# Varying a minibinder against the ribonuclease VapC

The surface this binder covers on bacterial ribonuclease VapC is made mostly of helices and their adjoining loops, where hydrophobic side chains lie among polar and charged ones. The binder, a 91-residue miniprotein, meets it mainly with its strands and loops.

Target sequence: MWLESLSPIGAPKPRVNRAVIDASVVLAALKGEPGGERLADMRAGRLISSVNLTEVVTRLLDLEFSDRQALSMVEALGLTVVPFDAQTAVRAGLLRERTRTAGLSLGDRACLALAATLSLPVLTADRNWDRVSADVEVHQIR

Starting binder: MRKLTWNERLDSQEEYAEKLGLEVLSVTLIDDDGNEIDELTDDSDEDRVSRTLDAEKDGEEYTMRLFMNKKDAIIMVQDSDGDVVFKKPIQ

This is the structural model for those sequences.
């Protein structure tokens, strides 16, 4: 039954071809939480900042997986990792004023800054992002 | 609901492989240090174990990985392109 869905019957129409994802989306996918399946819908368009990759790896270790397990799980996800360069870092710093009241972390601002740099939307599972007034489309996965 | 034992998780991986129609070609069980181990029992003194099934279905290759620690276990299946085509957290 399950691999019969490698060519999924009635697969949802893609609504977003490419997006920047935050760590909460990756963790939702790994934990089988609702909305985490959105990650699979975008097979070729799943971008993540290297800063958010750090958060994912850290969280997997906090969940008591080994270094080897965490690395293998990240590799299995097949995400396109984008290095956090100086230009994007400056953008992330400049976002602090507009994101302060939503309580977004440095990692969250790195995610938004990458999306702004690439002119792509962001997917998140964190409701605090609903209060963000950045010039980036924010989509909740659930 | 109770957590599954080591052996129940190993059994669960095999059940999912069967349900998915995967023909298992090889089995590799790896401990926390990266060493291959021959067996895992519910009494084994391990904190973390991974098991990889190299498999195929209809002439296509798949890799089915089970990642376990004392609290959690996750099954992930990748196709030959490295894309995840099935995943299931199990207790």
């Amino acid at each position: 039954m399950w691999l019969e869905s490698l060519s999924p019957i009635g697969a949802p129409k893609p609504r977003v071809n490419r997006a920047v994802i935050d760590a909460s989306v990756v963790l939702a996918a790994l934990k089988g939480e609702p909305g985490g399946e959105r990650l699979a819908d975008m097979r070729a368009g799943r971008l993540i900042s290297s800063v958010n990759l750090t958060e994912v790896v850290t969280r997997l270790l906090d969940l008591e997986f080994s270094d080897r397990q965490a690395l293998s799980m990240v590799e299995a996800l097949g995400l396109t990792v984008v290095p956090f360069d100086a230009q994007t870092a400056v953008r992330a710093g400049l976002l602090r004023e507009r994101t302060r009241t939503a309580g977004l972390s440095l990692g969250d601002r790195a995610c938004l800054a990458l999306a702004a740099t690439l002119s792509l939307p962001v997917l998140t599972a964190d409701r605090n992002w609903d209060r963000v007034s950045a010039d980036v489309e924010v989509h909740q996965i659930r | 609901m109770r957590k599954l034992t080591w052996n129940e998780r190993l059994d669960s991986q095999e059940e999912y492989a069967e349900k998915l129609g995967l023909e298992v070609l090889s089995v590799t069980l790896i401990d926390d240090d990266g060493n291959e181990i021959d067996e895992l029992t519910d009494d084994s003194d391990e904190d973390r174990v991974s098991r990889t099934l190299d498999a195929e279905k209809d002439g296509e290759e798949y890799t089915m990985r089970l990642f376990m620690n004392k609290k959690d276990a996750i099954i992930m299946v990748q196709d030959s392109d490295g894309d995840v085509v099935f995943k299931k957290p199990i207790q």

Each round makes one or more substitutions in the best design so far and compares the variant with it. All structures, and all verdicts on whether binding strengthens, weakens or holds, are computed rather than measured.

## Round 1: N69->D

N69->D, in the binder's third strand, ranks worse than the starting design. The asparagine hydrogen-bonds to the backbone of target L63 and E64 and rests against E64 and F65. The variant cannot be placed reliably on the target, plausibly because aspartate lacks the amide's hydrogen-bond donor and brings a negative charge near E64.

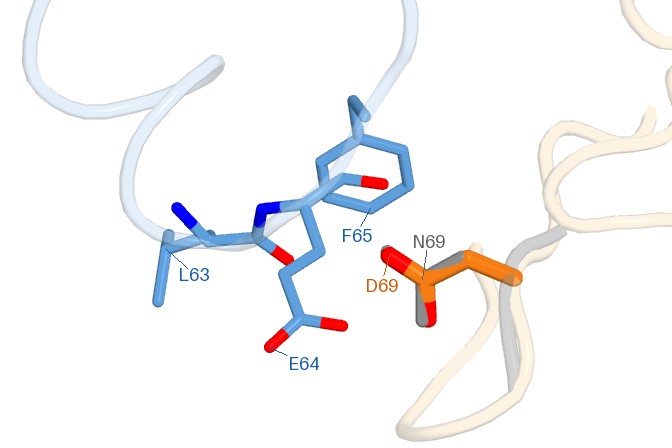
N69->D overlaid on the earlier pose, with the old side chain gray, the new one orange and target L63, E64 and F65 blue. These views use one predicted model apiece and draw its polar contacts as dashes; the text goes by what most predictions agree on, which may be fewer bonds.

## Round 2: I74->T

In the fourth strand, I74->T also ranks worse. Isoleucine makes a hydrophobic contact with L30 on a target helix, which the smaller, more polar threonine probably covers less well. The variant's position is too uncertain to confirm this.

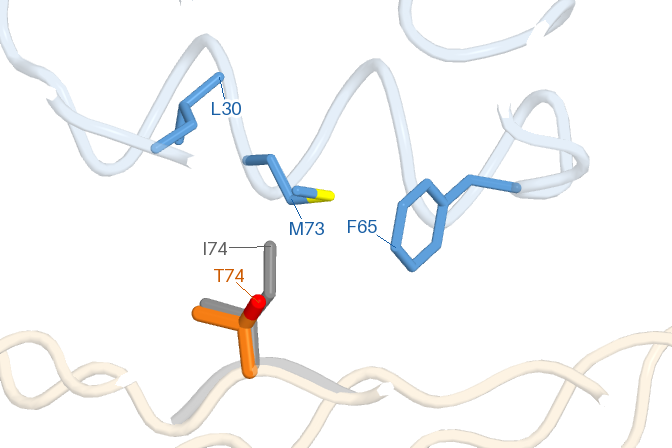
I74->T overlaid on the earlier pose, near target L30, F65 and M73.

## Round 3: R48->K + I74->T + D83->N

Together, R48->K + I74->T + D83->N rank worse. Binder R48, in the second strand, hydrogen-bonds to the backbone of target E64, while loop residue D83 forms a salt bridge with target R43. No dependable complex emerges. I74->T is unfavorable alone and could be enough to explain the result.

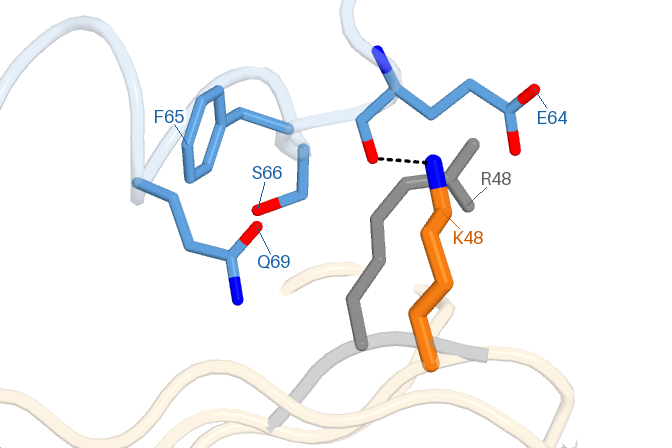
R48->K beside target E64, F65, S66 and Q69.

## Round 4: F67->L

With F67->L in the third strand, the design ranks worse. The phenylalanine ring lies against Q69, S72 and M73 on a target helix. Leucine is hydrophobic too, but may lack the broad face this patch needs; its own contacts remain unresolved.

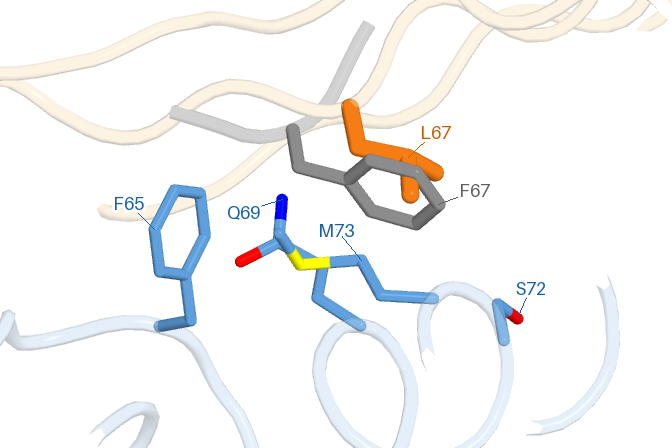
F67->L with target F65, Q69, S72 and M73.

## Round 5: D33->Q

The loop substitution D33->Q ranks about the same and is not kept. Both residues hydrogen-bond to target R68 through their backbone, which probably explains why the side chain can change. Binder D83 gains a salt bridge with target R46, to no evident benefit.

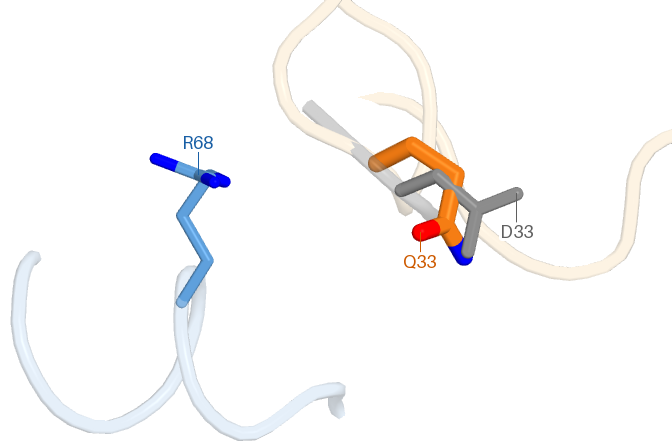
D33->Q next to target R68.

## Round 6: R48->K + F67->Y + D72->I

The variant R48->K + F67->Y + D72->I ranks worse. It shortens the basic residue beside target E64, adds a hydroxyl to the ring facing target M73, and replaces a fourth-strand aspartate that only grazes target L63 and F65. With no trustworthy model of the complex, the cost cannot be assigned to any one change.

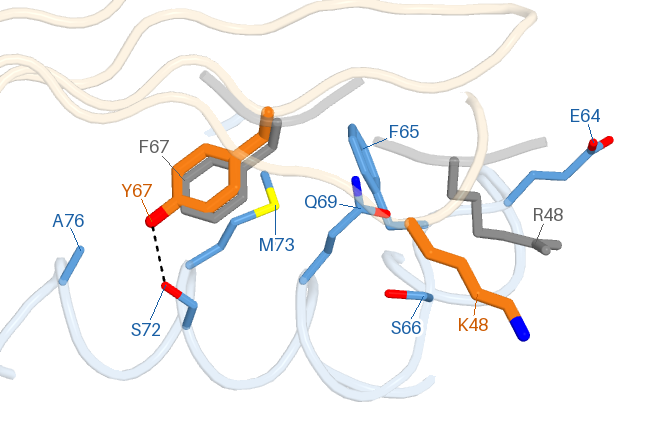
F67->Y and R48->K among target E64, F65, S66, Q69, S72, M73 and A76.

## Round 7: L20->A + N69->D + V84->R

L20->A + N69->D + V84->R ranks worse, so the starting design stays. L20 in the binder's helix touches target L3, and loop residue V84 touches target A76 and L77. The variant finds no clear placement. Trimming one hydrophobic contact and charging another could both hurt, but N69->D is already unfavorable alone.

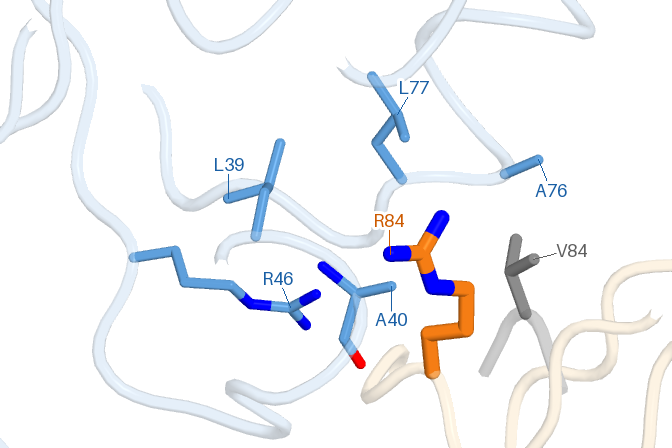
V84->R amid target L39, A40, R46, A76 and L77.

## Round 8: V84->L

V84->L ranks far better and becomes the best design so far. Valine touches target A76 and L77, whereas leucine rests on L77. Elsewhere, binder L20 and V85 gain contact with target I9 and binder K57 hydrogen-bonds to its backbone, although binder R48 stops packing against target E64. The longer hydrophobic side chain may seat the binder differently, spreading the benefit beyond its own position.

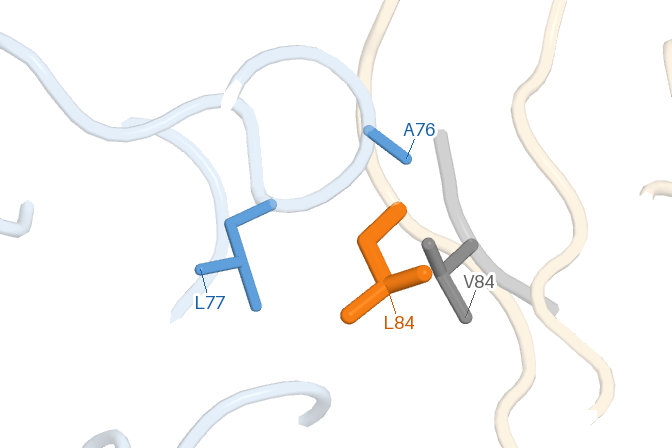
V84->L beside target A76 and L77.

## Round 9: D32->S

Added to the design carrying L84, D32->S ranks worse. This loop aspartate only brushes target S66 and R68, and serine makes no lasting contact. Binder V85 also loses target I9, but such small changes do not clearly explain the drop.

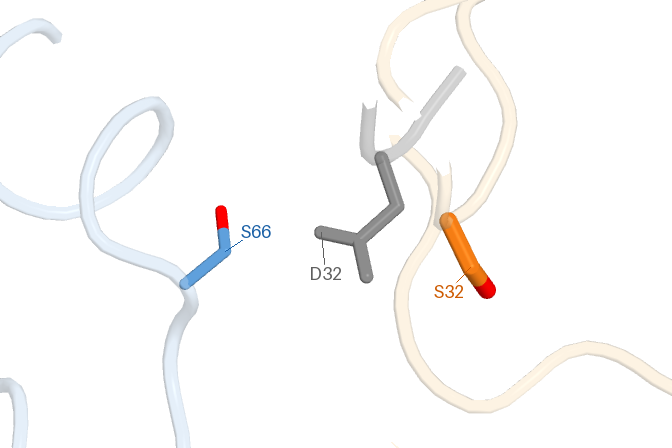
D32->S near target S66.

## Round 10: R48->K

On its own, R48->K ranks about level and is not adopted. Arginine hydrogen-bonds to the backbone of target E64 and lies along F65, S66 and Q69. Lysine gives up that bond but packs against E64, F65 and S66, while binder F67 picks up target F65. The bond therefore seems dispensable when packing remains.

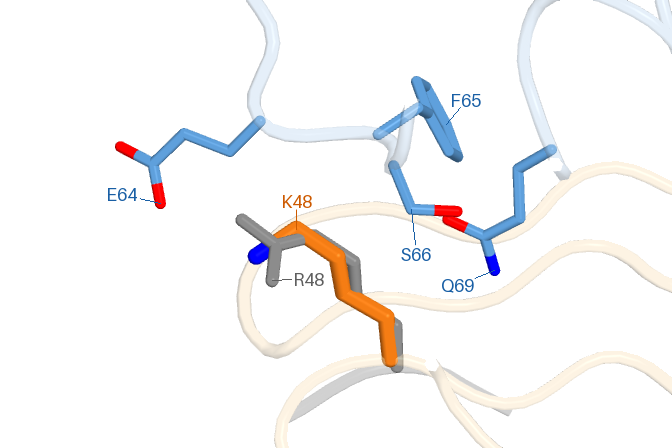
R48->K with target E64, F65, S66 and Q69.

## Round 11: K19->I

K19->I, in the binder's helix, leaves the ranking essentially unchanged and is set aside. Lysine has no stable partner on the target, and isoleucine only skims target L6. Added hydrophobic surface presumably earns little unless it becomes buried.

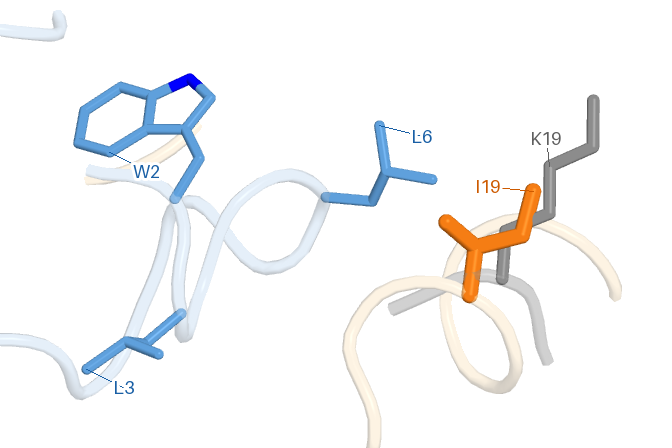
K19->I near target W2, L3 and L6.

## Round 12: N69->I

The design ranks far worse with N69->I. An isoleucine side chain cannot reproduce asparagine's hydrogen bonds to the backbone of target L63 and E64, and the variant has no well-defined binding position. Since a charged and a hydrophobic replacement both lose ground, the neutral amide itself appears to matter.

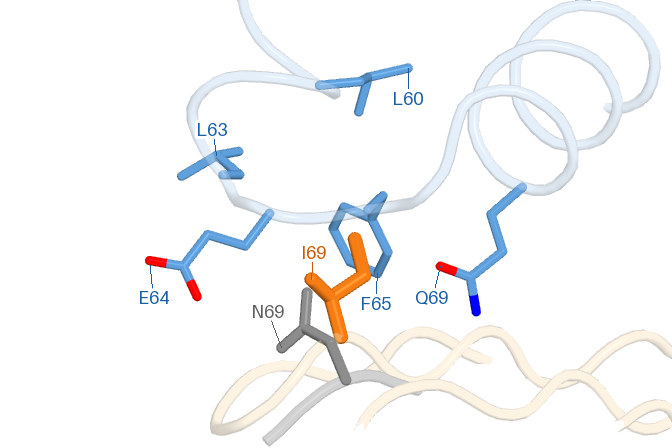
N69->I overlaid on the earlier pose, among target L60, L63, E64, F65 and Q69.

## Round 13: Q78->L + D81->W + K87->R

The combination Q78->L + D81->W + K87->R ranks worse. In the fourth strand, leucine keeps glutamine's contact with target A76 but loses its hydrogen bond to the E75 backbone. In the following loop, tryptophan forfeits a salt bridge with target K13 and finds no steady partner. In the fifth strand, arginine still touches target A29 and adds hydrogen bonds to the backbone of A29 and G36. The losses may outweigh that gain, though none of the three is tested alone.

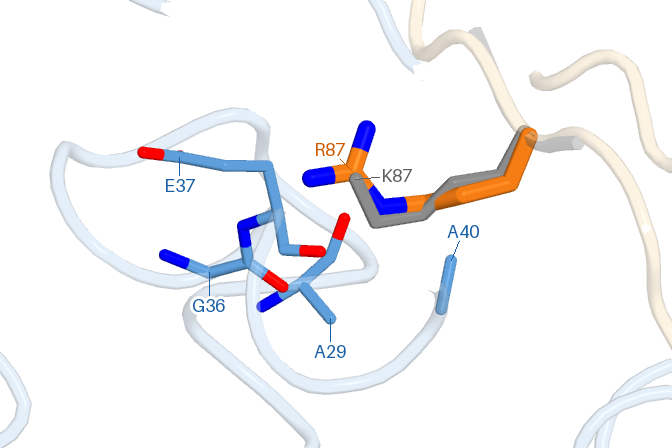
K87->R with target A29, G36, E37 and A40.

## Round 14: M68->I

M68->I, in the third strand, ranks worse. Its backbone hydrogen bond to target Q69 survives, and binder D83 gains a salt bridge with target R46, so the contacts offer no explanation. A branched side chain might fit less well within the binder itself.

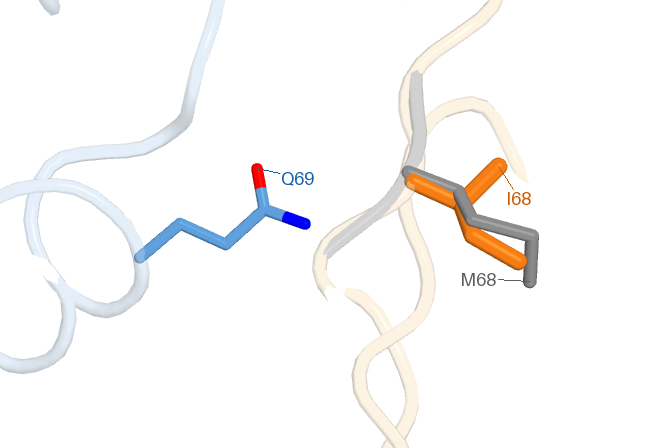
M68->I next to target Q69.

## Round 15: I30->V

In the first strand, I30->V ranks much the same and is not retained. Isoleucine scarcely reaches target R68 and valine makes no consistent contact, so there is probably little to lose.

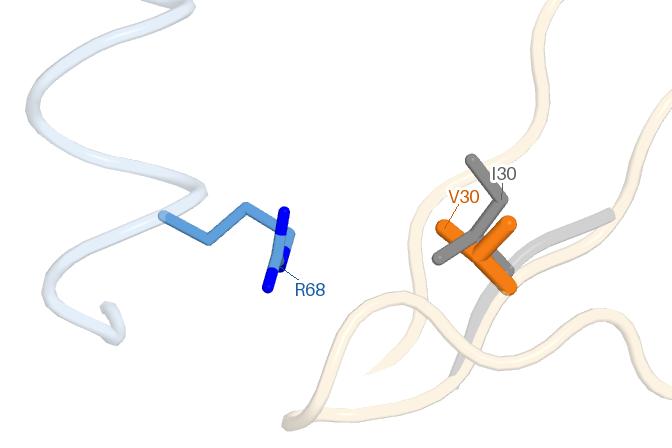
I30->V near target R68.

## Round 16: S50->T + D72->H + V85->A

S50->T + D72->H + V85->A ranks better, and all three are carried forward alongside L84. Threonine preserves the second strand's hydrogen bond to target Q69. Histidine settles against target L63 and F65, which aspartate hardly reaches, and binder I74 gains target F65 and M73. Alanine, in the fifth strand, lets go of target I9, as do binder L20 and K57. Binder D83 gains a salt bridge with target R43, while binder D79 loses one with target K13.

A ring plausibly suits the hydrophobic L63 and F65 better than a carboxylate does, but the credit belongs to the set.

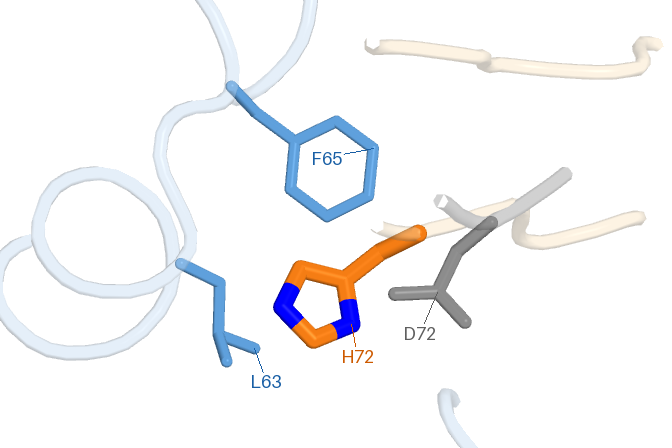
D72->H beside target L63 and F65.

## Round 17: K87->I

With K87->I the design ranks better again, and the substitution is kept. By now this lysine has no steady contact with the target, whereas isoleucine rests on A29 in a target helix, a likely match for a nonpolar side chain. Binder L20 and K57 regain target I9, and binder Y62 hydrogen-bonds to the backbone of target G10. These gains apparently outweigh the loss of binder M76's contact with target L30 and of the salt bridges from binder D79 and D83 to target R43.

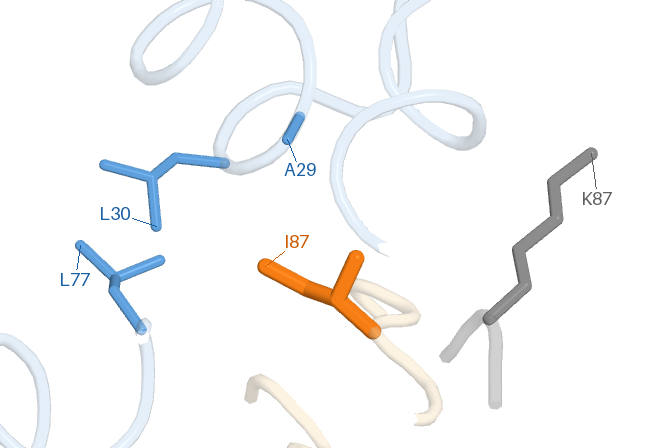
K87->I, with the old binder overlaid on the new pose, near target A29, L30 and L77.

## Round 18: R48->H + T50->I + A85->V

R48->H + T50->I + A85->V ranks on a par with the best design so far, which stays. Histidine keeps arginine's contacts, including the bond to the target E64 backbone. Isoleucine trades the hydrogen bond with target Q69 for packing. Alanine is back in touch with target I9, and valine extends that contact to R43. Elsewhere, binder D32 and R65 gain polar links to target R68 and E75, while binder F67 loses target F65 and Q69. Gains and losses may simply cancel.

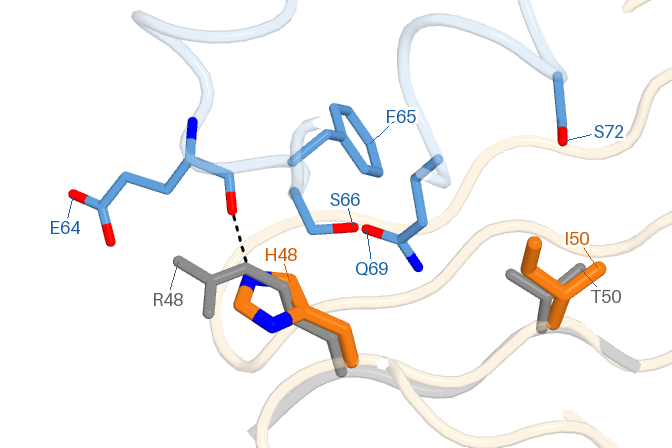
R48->H and T50->I with target E64, F65, S66, Q69 and S72.

## The resulting design

The overall best is the design from round 17, carrying S50->T + D72->H + V84->L + V85->A + K87->I. It ranks far better than the start in predicted binding, and its interface is modelled with confidence.

Final binder: MRKLTWNERLDSQEEYAEKLGLEVLSVTLIDDDGNEIDELTDDSDEDRVTRTLDAEKDGEEYTMRLFMNKKHAIIMVQDSDGDLAFIKPIQ

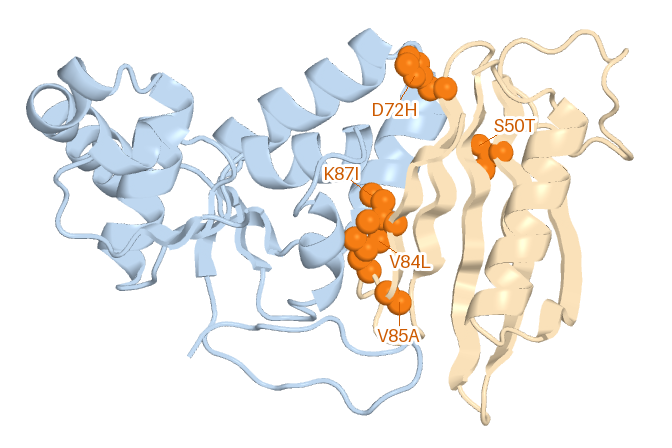
The final complex, with the target pale blue, the binder pale orange and side chains that differ from the start as orange spheres.

## What this target wants from a binder

At target L63, E64 and F65, the predictions favor an asparagine at binder position 69 that hydrogen-bonds to the backbone. Histidine at 72 fits beside it, though it is favored only as part of a set. Along the neighboring helices, they favor binder F67 against target Q69, S72 and M73, and binder I74 against L30, F65 and M73. Binder M76 continues this hydrophobic surface but is never varied.

The clearest single gains come from leucine at binder position 84, which in the final model meets target L39, A40 and L77, and isoleucine at 87, against target A29. Both come with added contacts at the target loop around I9.

Binder positions 19, 30, 33 and 48 tolerate the single substitutions tried. The predictions argue against aspartate or isoleucine at 69, leucine at 67 and threonine at 74, and, for less clear reasons, serine at 32 and isoleucine at 68. More tentatively, they discourage hydrophobic replacements for binder Q78 and D81, which have polar partners on the target.